# Shaping a nanobody against a bacterial sulfur carrier

The target was the sulfur carrier subunit of a bacterial molybdopterin synthase. Its binding site spanned several strands, neighbouring loops and helical residues, and the C-terminal tail.

Target sequence: MADVVIPIEVAKSFCEGKTDHTVGGDNIRDLVKELCKLYPGIDVRLNQGLAVAIDGEIFQDWLLEEVGPSSQVNFIPAIEGG

Starting nanobody (VHH): QVQLQESGGGLVQAGGSLRLSCAASGSVSSDDGMGWYRQAPGKQREFVAISIGSIEAYAGSVKGRFTISRDNAKNTVYLQMNSLEPEDTAVYYCNVLQDYTHYWGQGTQVTVSA

A model of the two together, with the target as the first chain:
Amino acid sequence: MADVVIPIEVAKSFCEGKTDHTVGGDNIRDLVKELCKLYPGIDVRLNQGLAVAIDGEIFQDWLLEEVGPSSQVNFIPAIEGG
Amino acid sequence: QVQLQESGGGLVQAGGSLRLSCAASGSVSSDDGMGWYRQAPGKQREFVAISIGSIEAYAGSVKGRFTISRDNAKNTVYLQMNSLEPEDTAVYYCNVLQDYTHYWGQGTQVTVSA
Repeated sequence: MADVVIPIEVAKSFCEGKTDHTVGGDNIRDLVKELCKLYPGIDVRLNQGLAVAIDGEIFQDWLLEEVGPSSQVNFIPAIEGG
Repeated sequence: QVQLQESGGGLVQAGGSLRLSCAASGSVSSDDGMGWYRQAPGKQREFVAISIGSIEAYAGSVKGRFTISRDNAKNTVYLQMNSLEPEDTAVYYCNVLQDYTHYWGQGTQVTVSA
């Protein structure tokens, strides 16, 4: 199970403001699938303009990045210079 | 609108340390991102570190050597750079990320000599 944090604006739109979730999976794609079961359509939004921090390391190309059983996963706005 | 001022850059020997500071003017909350990017000659600007909410995250190339910290009362972000290598030579830019918009400082030069 990983701890997944959703940006507040996404959480307001899909999760009634709940930012912190615990979901199962071995990579970010699995985590997003579990979130989508709870919040239909969130997968489309999470794939738009976001990067992911996994245990303090940022990834721009994150979908298949592996996660551990205690990983902290944070979706944040894209970190590329604008 | 956010205005940013970096300080703390300079010349240092390999293995040394520097601490960068960036003060923001204007309205910046703890939920906004404050962070650092860098640009070496002939390369694209690359991400270094960000503090956003309770999150601190790093590029893999600096993780374990650089530490970001933040003083929200002063609207100031810091980058402690340890174990510096010549490859860390770049202009370091302060960045504020607010509502998916990036604001940039002028940059401060860091030069690491062998």

Residues are numbered sequentially along each chain, without an antibody numbering scheme. At the start, the binder's CDR2 lay against target Gly56, Ile58 and Asn74, while CDR3 reached target Arg45, Leu50 and Pro77. CDR3 and the framework both met the tail around target Ile79.

All structures were generated computationally, and the effects on binding were predicted from them rather than measured. Each design was made by changing the best binder so far, called the incumbent, and was compared with it.

## 1. Ile55Met + Ala57Gln

In CDR2, Ile55 rested against target Asn74 and Ala57 against target Ile58. With methionine and glutamine in their places, predicted affinity decreased sharply. No reliable binding pose emerged. The longer side chains may have crowded the strands, but their effects could not be separated.

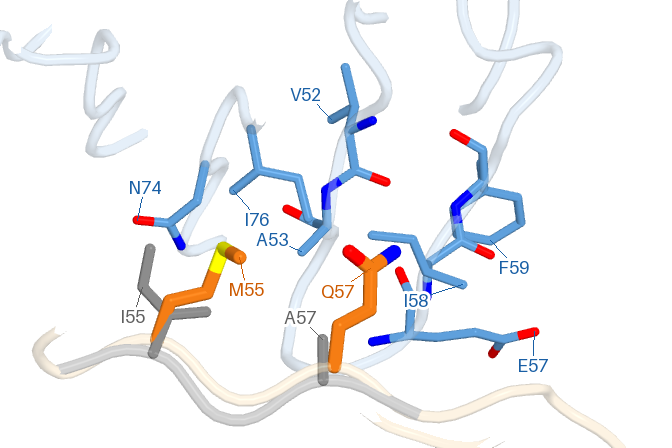
Ile55Met + Ala57Gln overlaid on the incumbent's pose, with old side chains gray, new ones orange and target residues, including Ile58 and Asn74, blue. These views use one predicted model apiece and draw its polar contacts as dashes; some don't hold up in repeat predictions, and the text doesn't count them.

## 2. Ile52Val + Ile55Pro

This design shortened Ile52, which grazed target Ile76 and Pro77, and put proline at position 55, beside target Asn74. The result was a large decrease in predicted affinity, with no trustworthy pose. Proline restricts the backbone and might have distorted CDR2, although valine could also have contributed.

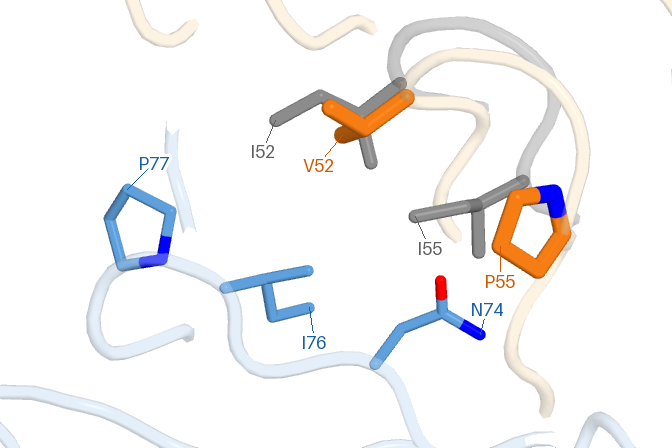
Ile52Val + Ile55Pro overlaid beside target Asn74, Ile76 and Pro77.

## 3. Ala57Ser + Tyr58His + Tyr100Ile

Ala57 touched target Ile58, and the backbone of Tyr58 hydrogen-bonded with those of target Gly56 and Ile58. In CDR3, Tyr100 hydrogen-bonded to target Arg45 and lay against Leu50 and Pro77. Replacing all three decreased predicted affinity steeply. The binder could not be placed with confidence, so the cause remained open.

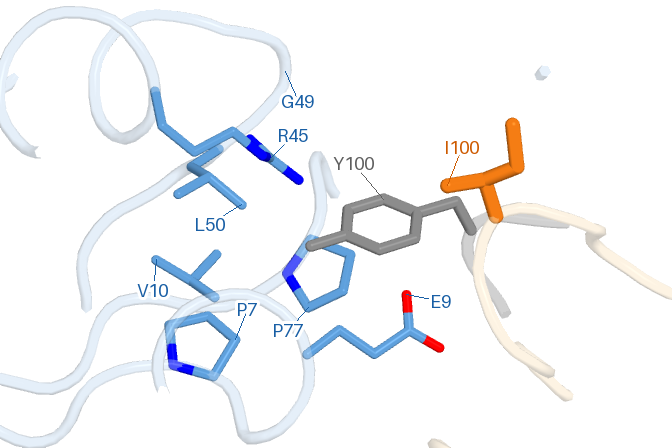
Tyr100Ile superimposed near target Arg45, Leu50 and Pro77.

## 4. Ala57Gly + Ala59Val + His102Lys

Ala57 leaned on target Ile58, which Ala59 only brushed. His102, in CDR3, hydrogen-bonded to the backbone of target Ala78 and contacted Ile79. Predicted affinity increased, and all three changes were carried forward.

Lys102 kept the histidine's contacts and added a hydrogen bond to the backbone of target Glu80. Gly57 made only faint contact and Val59 none that persisted, while binder Ile50 now met target Ile58. A flexible amine plausibly suited the tail's carbonyl oxygens, though lysine's contribution was not isolated.

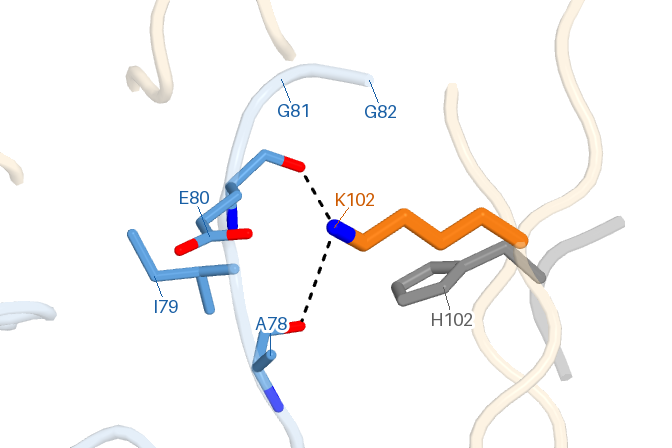
His102Lys beside target Ala78, Ile79 and Glu80.

## 5. Gly57Ser

Serine replaced Gly57, which lightly touched target Gly56 and Ile58. This single change greatly decreased predicted affinity and left no convincing pose. Since alanine and glycine had both fitted here, the likely problem was a hydroxyl with too little room, or no partner, where the two backbones came together.

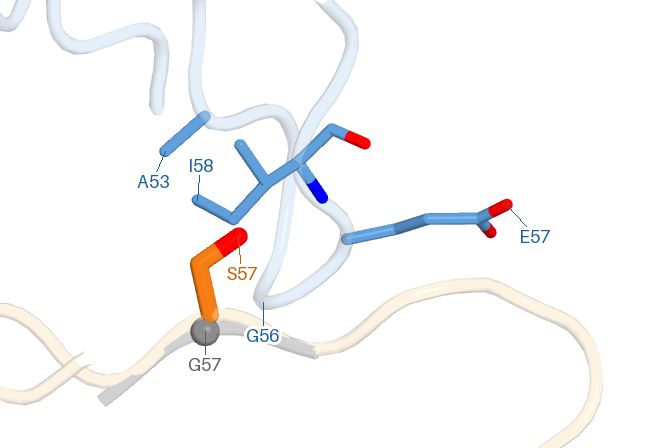
Gly57Ser overlaid near target Gly56, Glu57 and Ile58.

## 6. Leu97His + Tyr100Leu

Both original CDR3 residues lay against target Pro77. In the incumbent, Tyr100 also contacted target Leu50 and hydrogen-bonded to Glu9. Predicted affinity decreased markedly when they were replaced, and the pose was uncertain. Histidine may have been too polar for the proline ring, while leucine lacked tyrosine's hydroxyl and aromatic face.

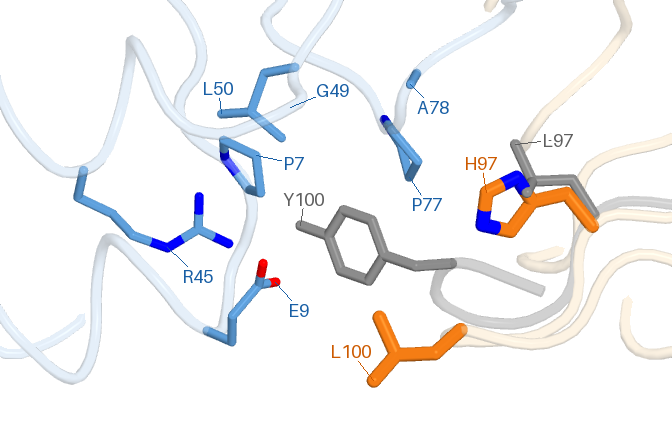
Leu97His + Tyr100Leu superimposed near target Glu9, Leu50 and Pro77.

## 7. Ile55Ser + Tyr100Val

Smaller residues replaced Ile55, next to target Asn74, and Tyr100, next to target Glu9, Leu50 and Pro77. A large decrease in predicted affinity followed. There was no dependable pose to inspect, but shrinking side chains in both loops could have removed too much packing surface.

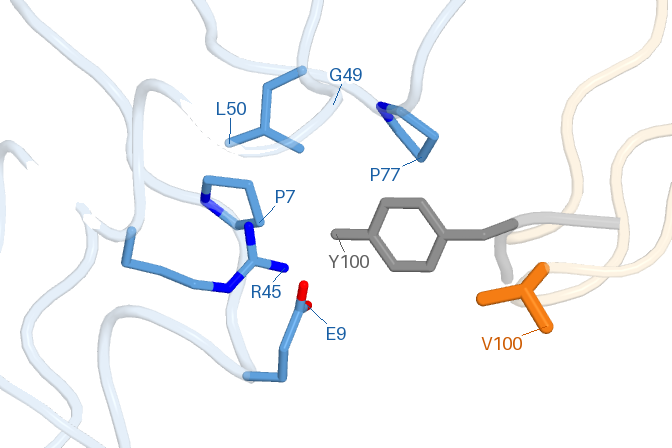
Tyr100Val overlaid near target Glu9, Arg45, Leu50 and Pro77.

## 8. Ile55His

Here only Ile55, the neighbour of target Asn74, was changed. Histidine decreased predicted affinity sharply, and no clear binding arrangement was found. Its flat, polar ring was presumably a poor substitute for an aliphatic side chain on this strand surface.

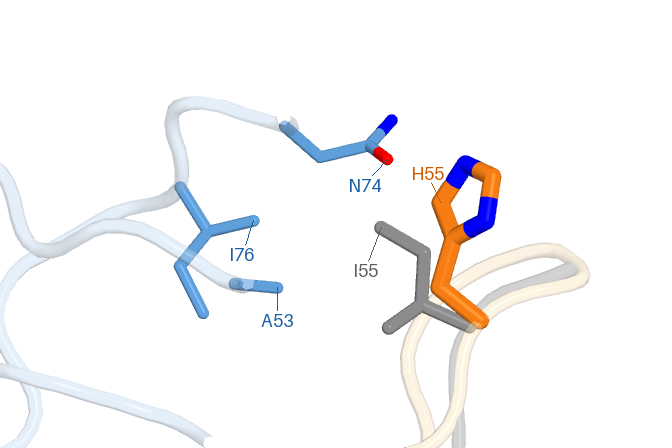
Ile55His superimposed beside target Ala53, Asn74 and Ile76.

## 9. Ile55Leu

Ile55, still resting on target Asn74, was exchanged for its isomer leucine. Predicted affinity increased, making this design the incumbent.

Leu55 retained target Asn74 and also reached Ala53 and Ile76, although binder Ile50 lost its contact with target Ile58. Leucine branches one carbon farther from the backbone, which probably let it fit this largely nonpolar patch better without adding bulk.

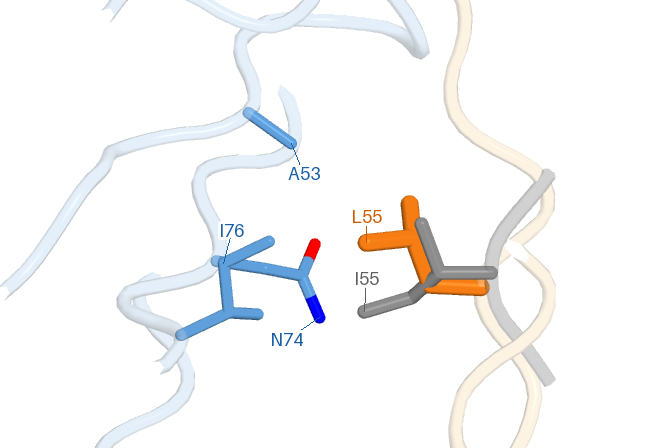
Ile55Leu with target Ala53, Asn74 and Ile76.

## 10. Leu55Thr

Threonine took the place of Leu55, which spanned target Ala53, Asn74 and Ile76. Predicted affinity decreased by a wide margin.

Thr55 hydrogen-bonded to target Asn74 but no longer reached Ala53 or Ile76. Elsewhere, binder Tyr100 and Lys102 lost their packing against target Leu50 and Ile79, while binder Ile52 and Lys63 gained contacts with target Pro77 and Glu57. The new hydrogen bond apparently could not repay the lost nonpolar packing.

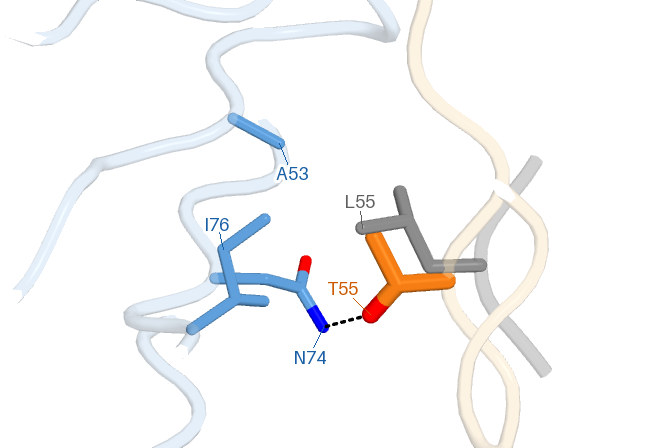
Leu55Thr with target Ala53, Asn74 and Ile76.

## 11. Glu56Pro + Val59Ala + Lys102Pro

Binder Glu56 skimmed target Gly56, Val59 had no lasting contact, and Lys102 lay on target Ile79 while bonding to the Glu80 backbone. Together, the three changes strongly decreased predicted affinity, leaving the pose unresolved. Proline could not supply lysine's hydrogen bond, and either proline might have bent its loop unfavorably.

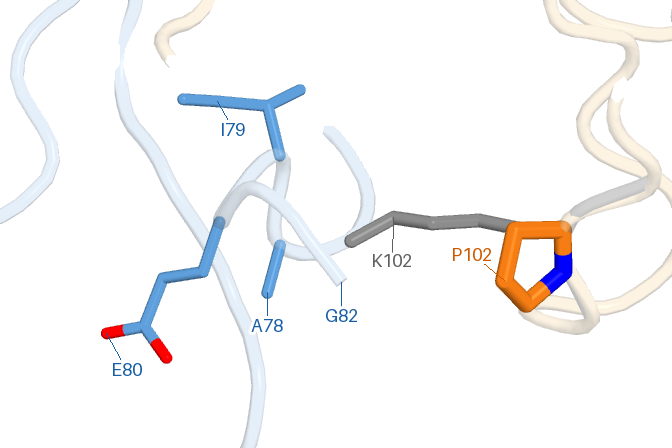
Lys102Pro overlaid beside target Ala78, Ile79 and Glu80.

## 12. Gly57Ala + Tyr58Phe

Gly57, in faint contact with target Gly56 and Ile58, reverted to alanine. Tyr58, paired through its backbone with the same residues, lost its hydroxyl. An increase in predicted affinity made this the new incumbent.

Ala57 settled against target Gly56, Phe58 preserved the backbone hydrogen bonds, and framework Trp104 regained contact with target Gly81. Alanine may have filled a small gap or steadied the backbone, but the gain could have come from either change.

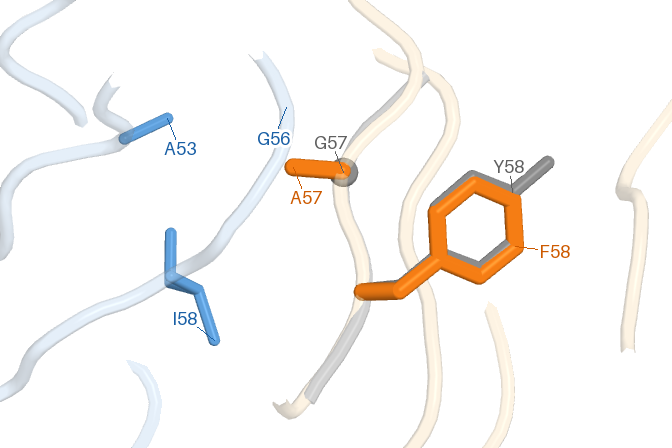
Gly57Ala + Tyr58Phe beside target Ala53, Gly56 and Ile58.

## 13. Ala57Pro + Phe58Leu

Proline replaced Ala57, which sat against target Gly56, and leucine replaced Phe58, the backbone partner of target Gly56 and Ile58. Predicted affinity decreased steeply, and no credible pose remained. Proline could have disrupted the geometry needed for backbone pairing, and losing the aromatic ring may also have mattered.

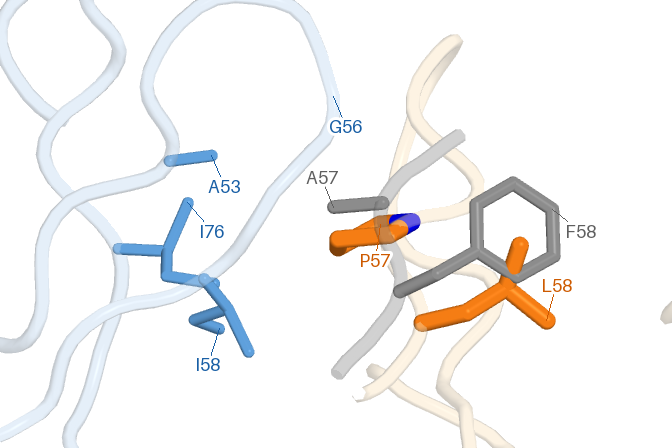
Ala57Pro + Phe58Leu near target Gly56 and Ile58.

## 14. Tyr100Thr

In this incumbent, Tyr100 hydrogen-bonded to target Glu9 and Arg45 and covered Leu50 and Pro77. With threonine there, predicted affinity decreased.

Thr100 merely grazed target Ala78. Binder Leu55 and Ala57 picked up target Ile76 and Ile58, while Trp104 lost target Gly81. Threonine also carries a hydroxyl, but it was probably too short to reach tyrosine's polar partners or cover the nonpolar patch.

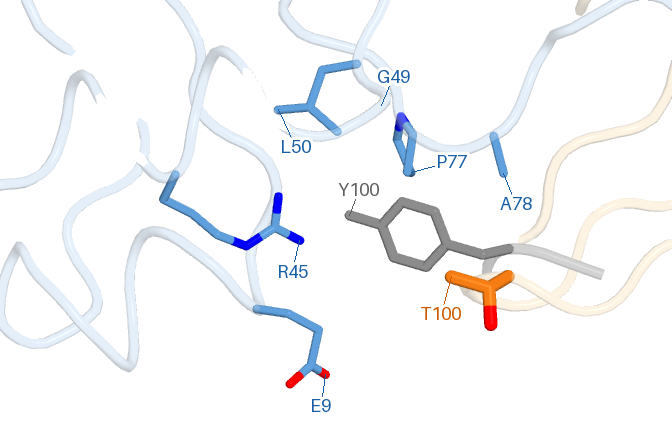
Tyr100Thr among target Glu9, Arg45, Leu50, Pro77 and Ala78.

## 15. Ile50Leu + Lys102Tyr

Binder Ile50 brushed target Ile76, while Lys102 contacted target Ile79 and bonded to the Glu80 backbone. Changing both brought a large decrease in predicted affinity.

Leu50 made the same slight contact as before, and Tyr102 kept target Ile79 but lost the hydrogen bond. Binder Arg45 also lost its bond to the backbone of target Gly81, and Lys63 its packing against target Gly56, although Ala57 gained target Ile58. A looser hold on the tail was a plausible cause, but neither change was tested alone.

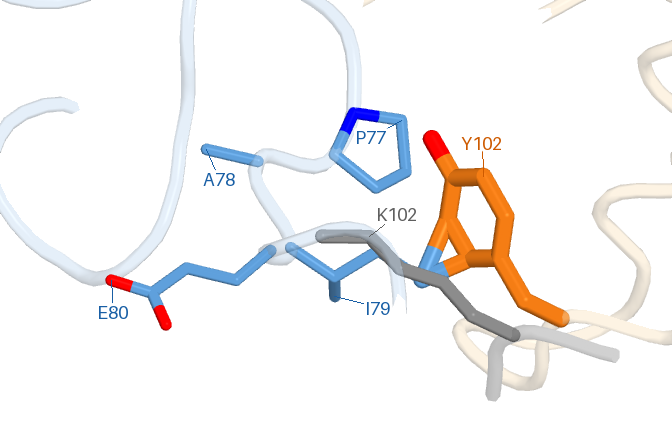
Lys102Tyr beside target Ala78, Ile79 and Glu80.

## 16. Ala57Val + Phe58Tyr

Ala57, against target Gly56, was enlarged to valine, and Phe58, backbone-paired with target Gly56 and Ile58, returned to tyrosine. Predicted affinity decreased greatly, with no reliable pose. This sequence differed from design 9 only in having valine instead of glycine at position 57, which suggested that the branched side chain did not fit.

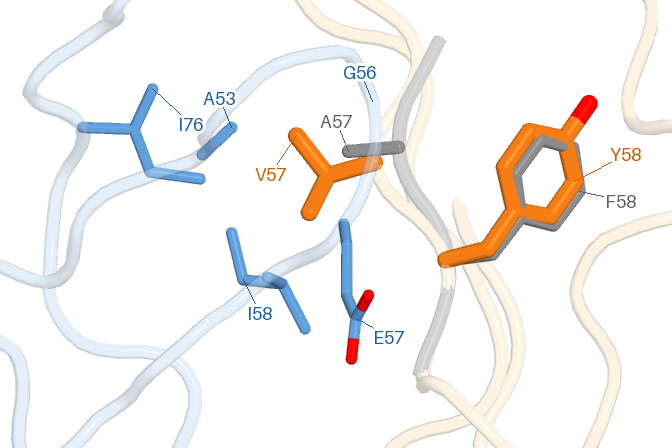
Ala57Val + Phe58Tyr overlaid near target Gly56, Glu57 and Ile58.

## The final design and what the target favored

Design 12 was the best overall, differing from the start by Ile55Leu + Tyr58Phe + Ala59Val + His102Lys. Its predicted affinity was far higher than that of the starting nanobody, and its interface was modelled with moderate confidence.

Final sequence: QVQLQESGGGLVQAGGSLRLSCAASGSVSSDDGMGWYRQAPGKQREFVAISIGSLEAFVGSVKGRFTISRDNAKNTVYLQMNSLEPEDTAVYYCNVLQDYTKYWGQGTQVTVSA

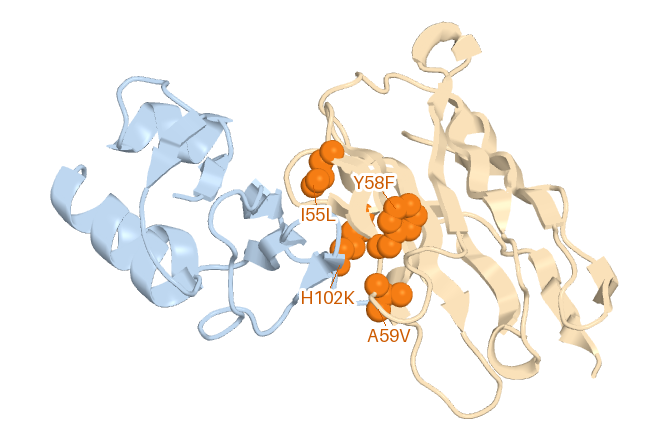
The final complex, with the target pale blue, the binder pale orange and side chains that differ from the start as orange spheres.

Along the target's strands, the predictions favored a close-fitting CDR2. Leucine suited binder position 55, against target Ala53 and Asn74, and position 57 accommodated alanine or glycine. Position 58 paired its backbone with target Gly56 and Ile58, whether it held phenylalanine or tyrosine.

In CDR3, they favored Tyr100, with a ring for target Leu50 and Pro77 and a hydroxyl for Glu9 and Arg45. The best design also had nonpolar Leu97 against target Pro77 and a long hydrogen-bond donor, Lys102, at the tail. Framework Tyr37, Arg45, Phe47 and Trp104 helped hold that tail, and Lys63 bonded to the backbone of target Asp55, though none of these was varied.

The predictions disfavored polar residues at binder position 55, anything larger than alanine among those tried at 57, and shorter side chains at 100. Designs that added proline to the contacting loops or replaced Lys102 also had much lower predicted affinity, although those changes always came with others.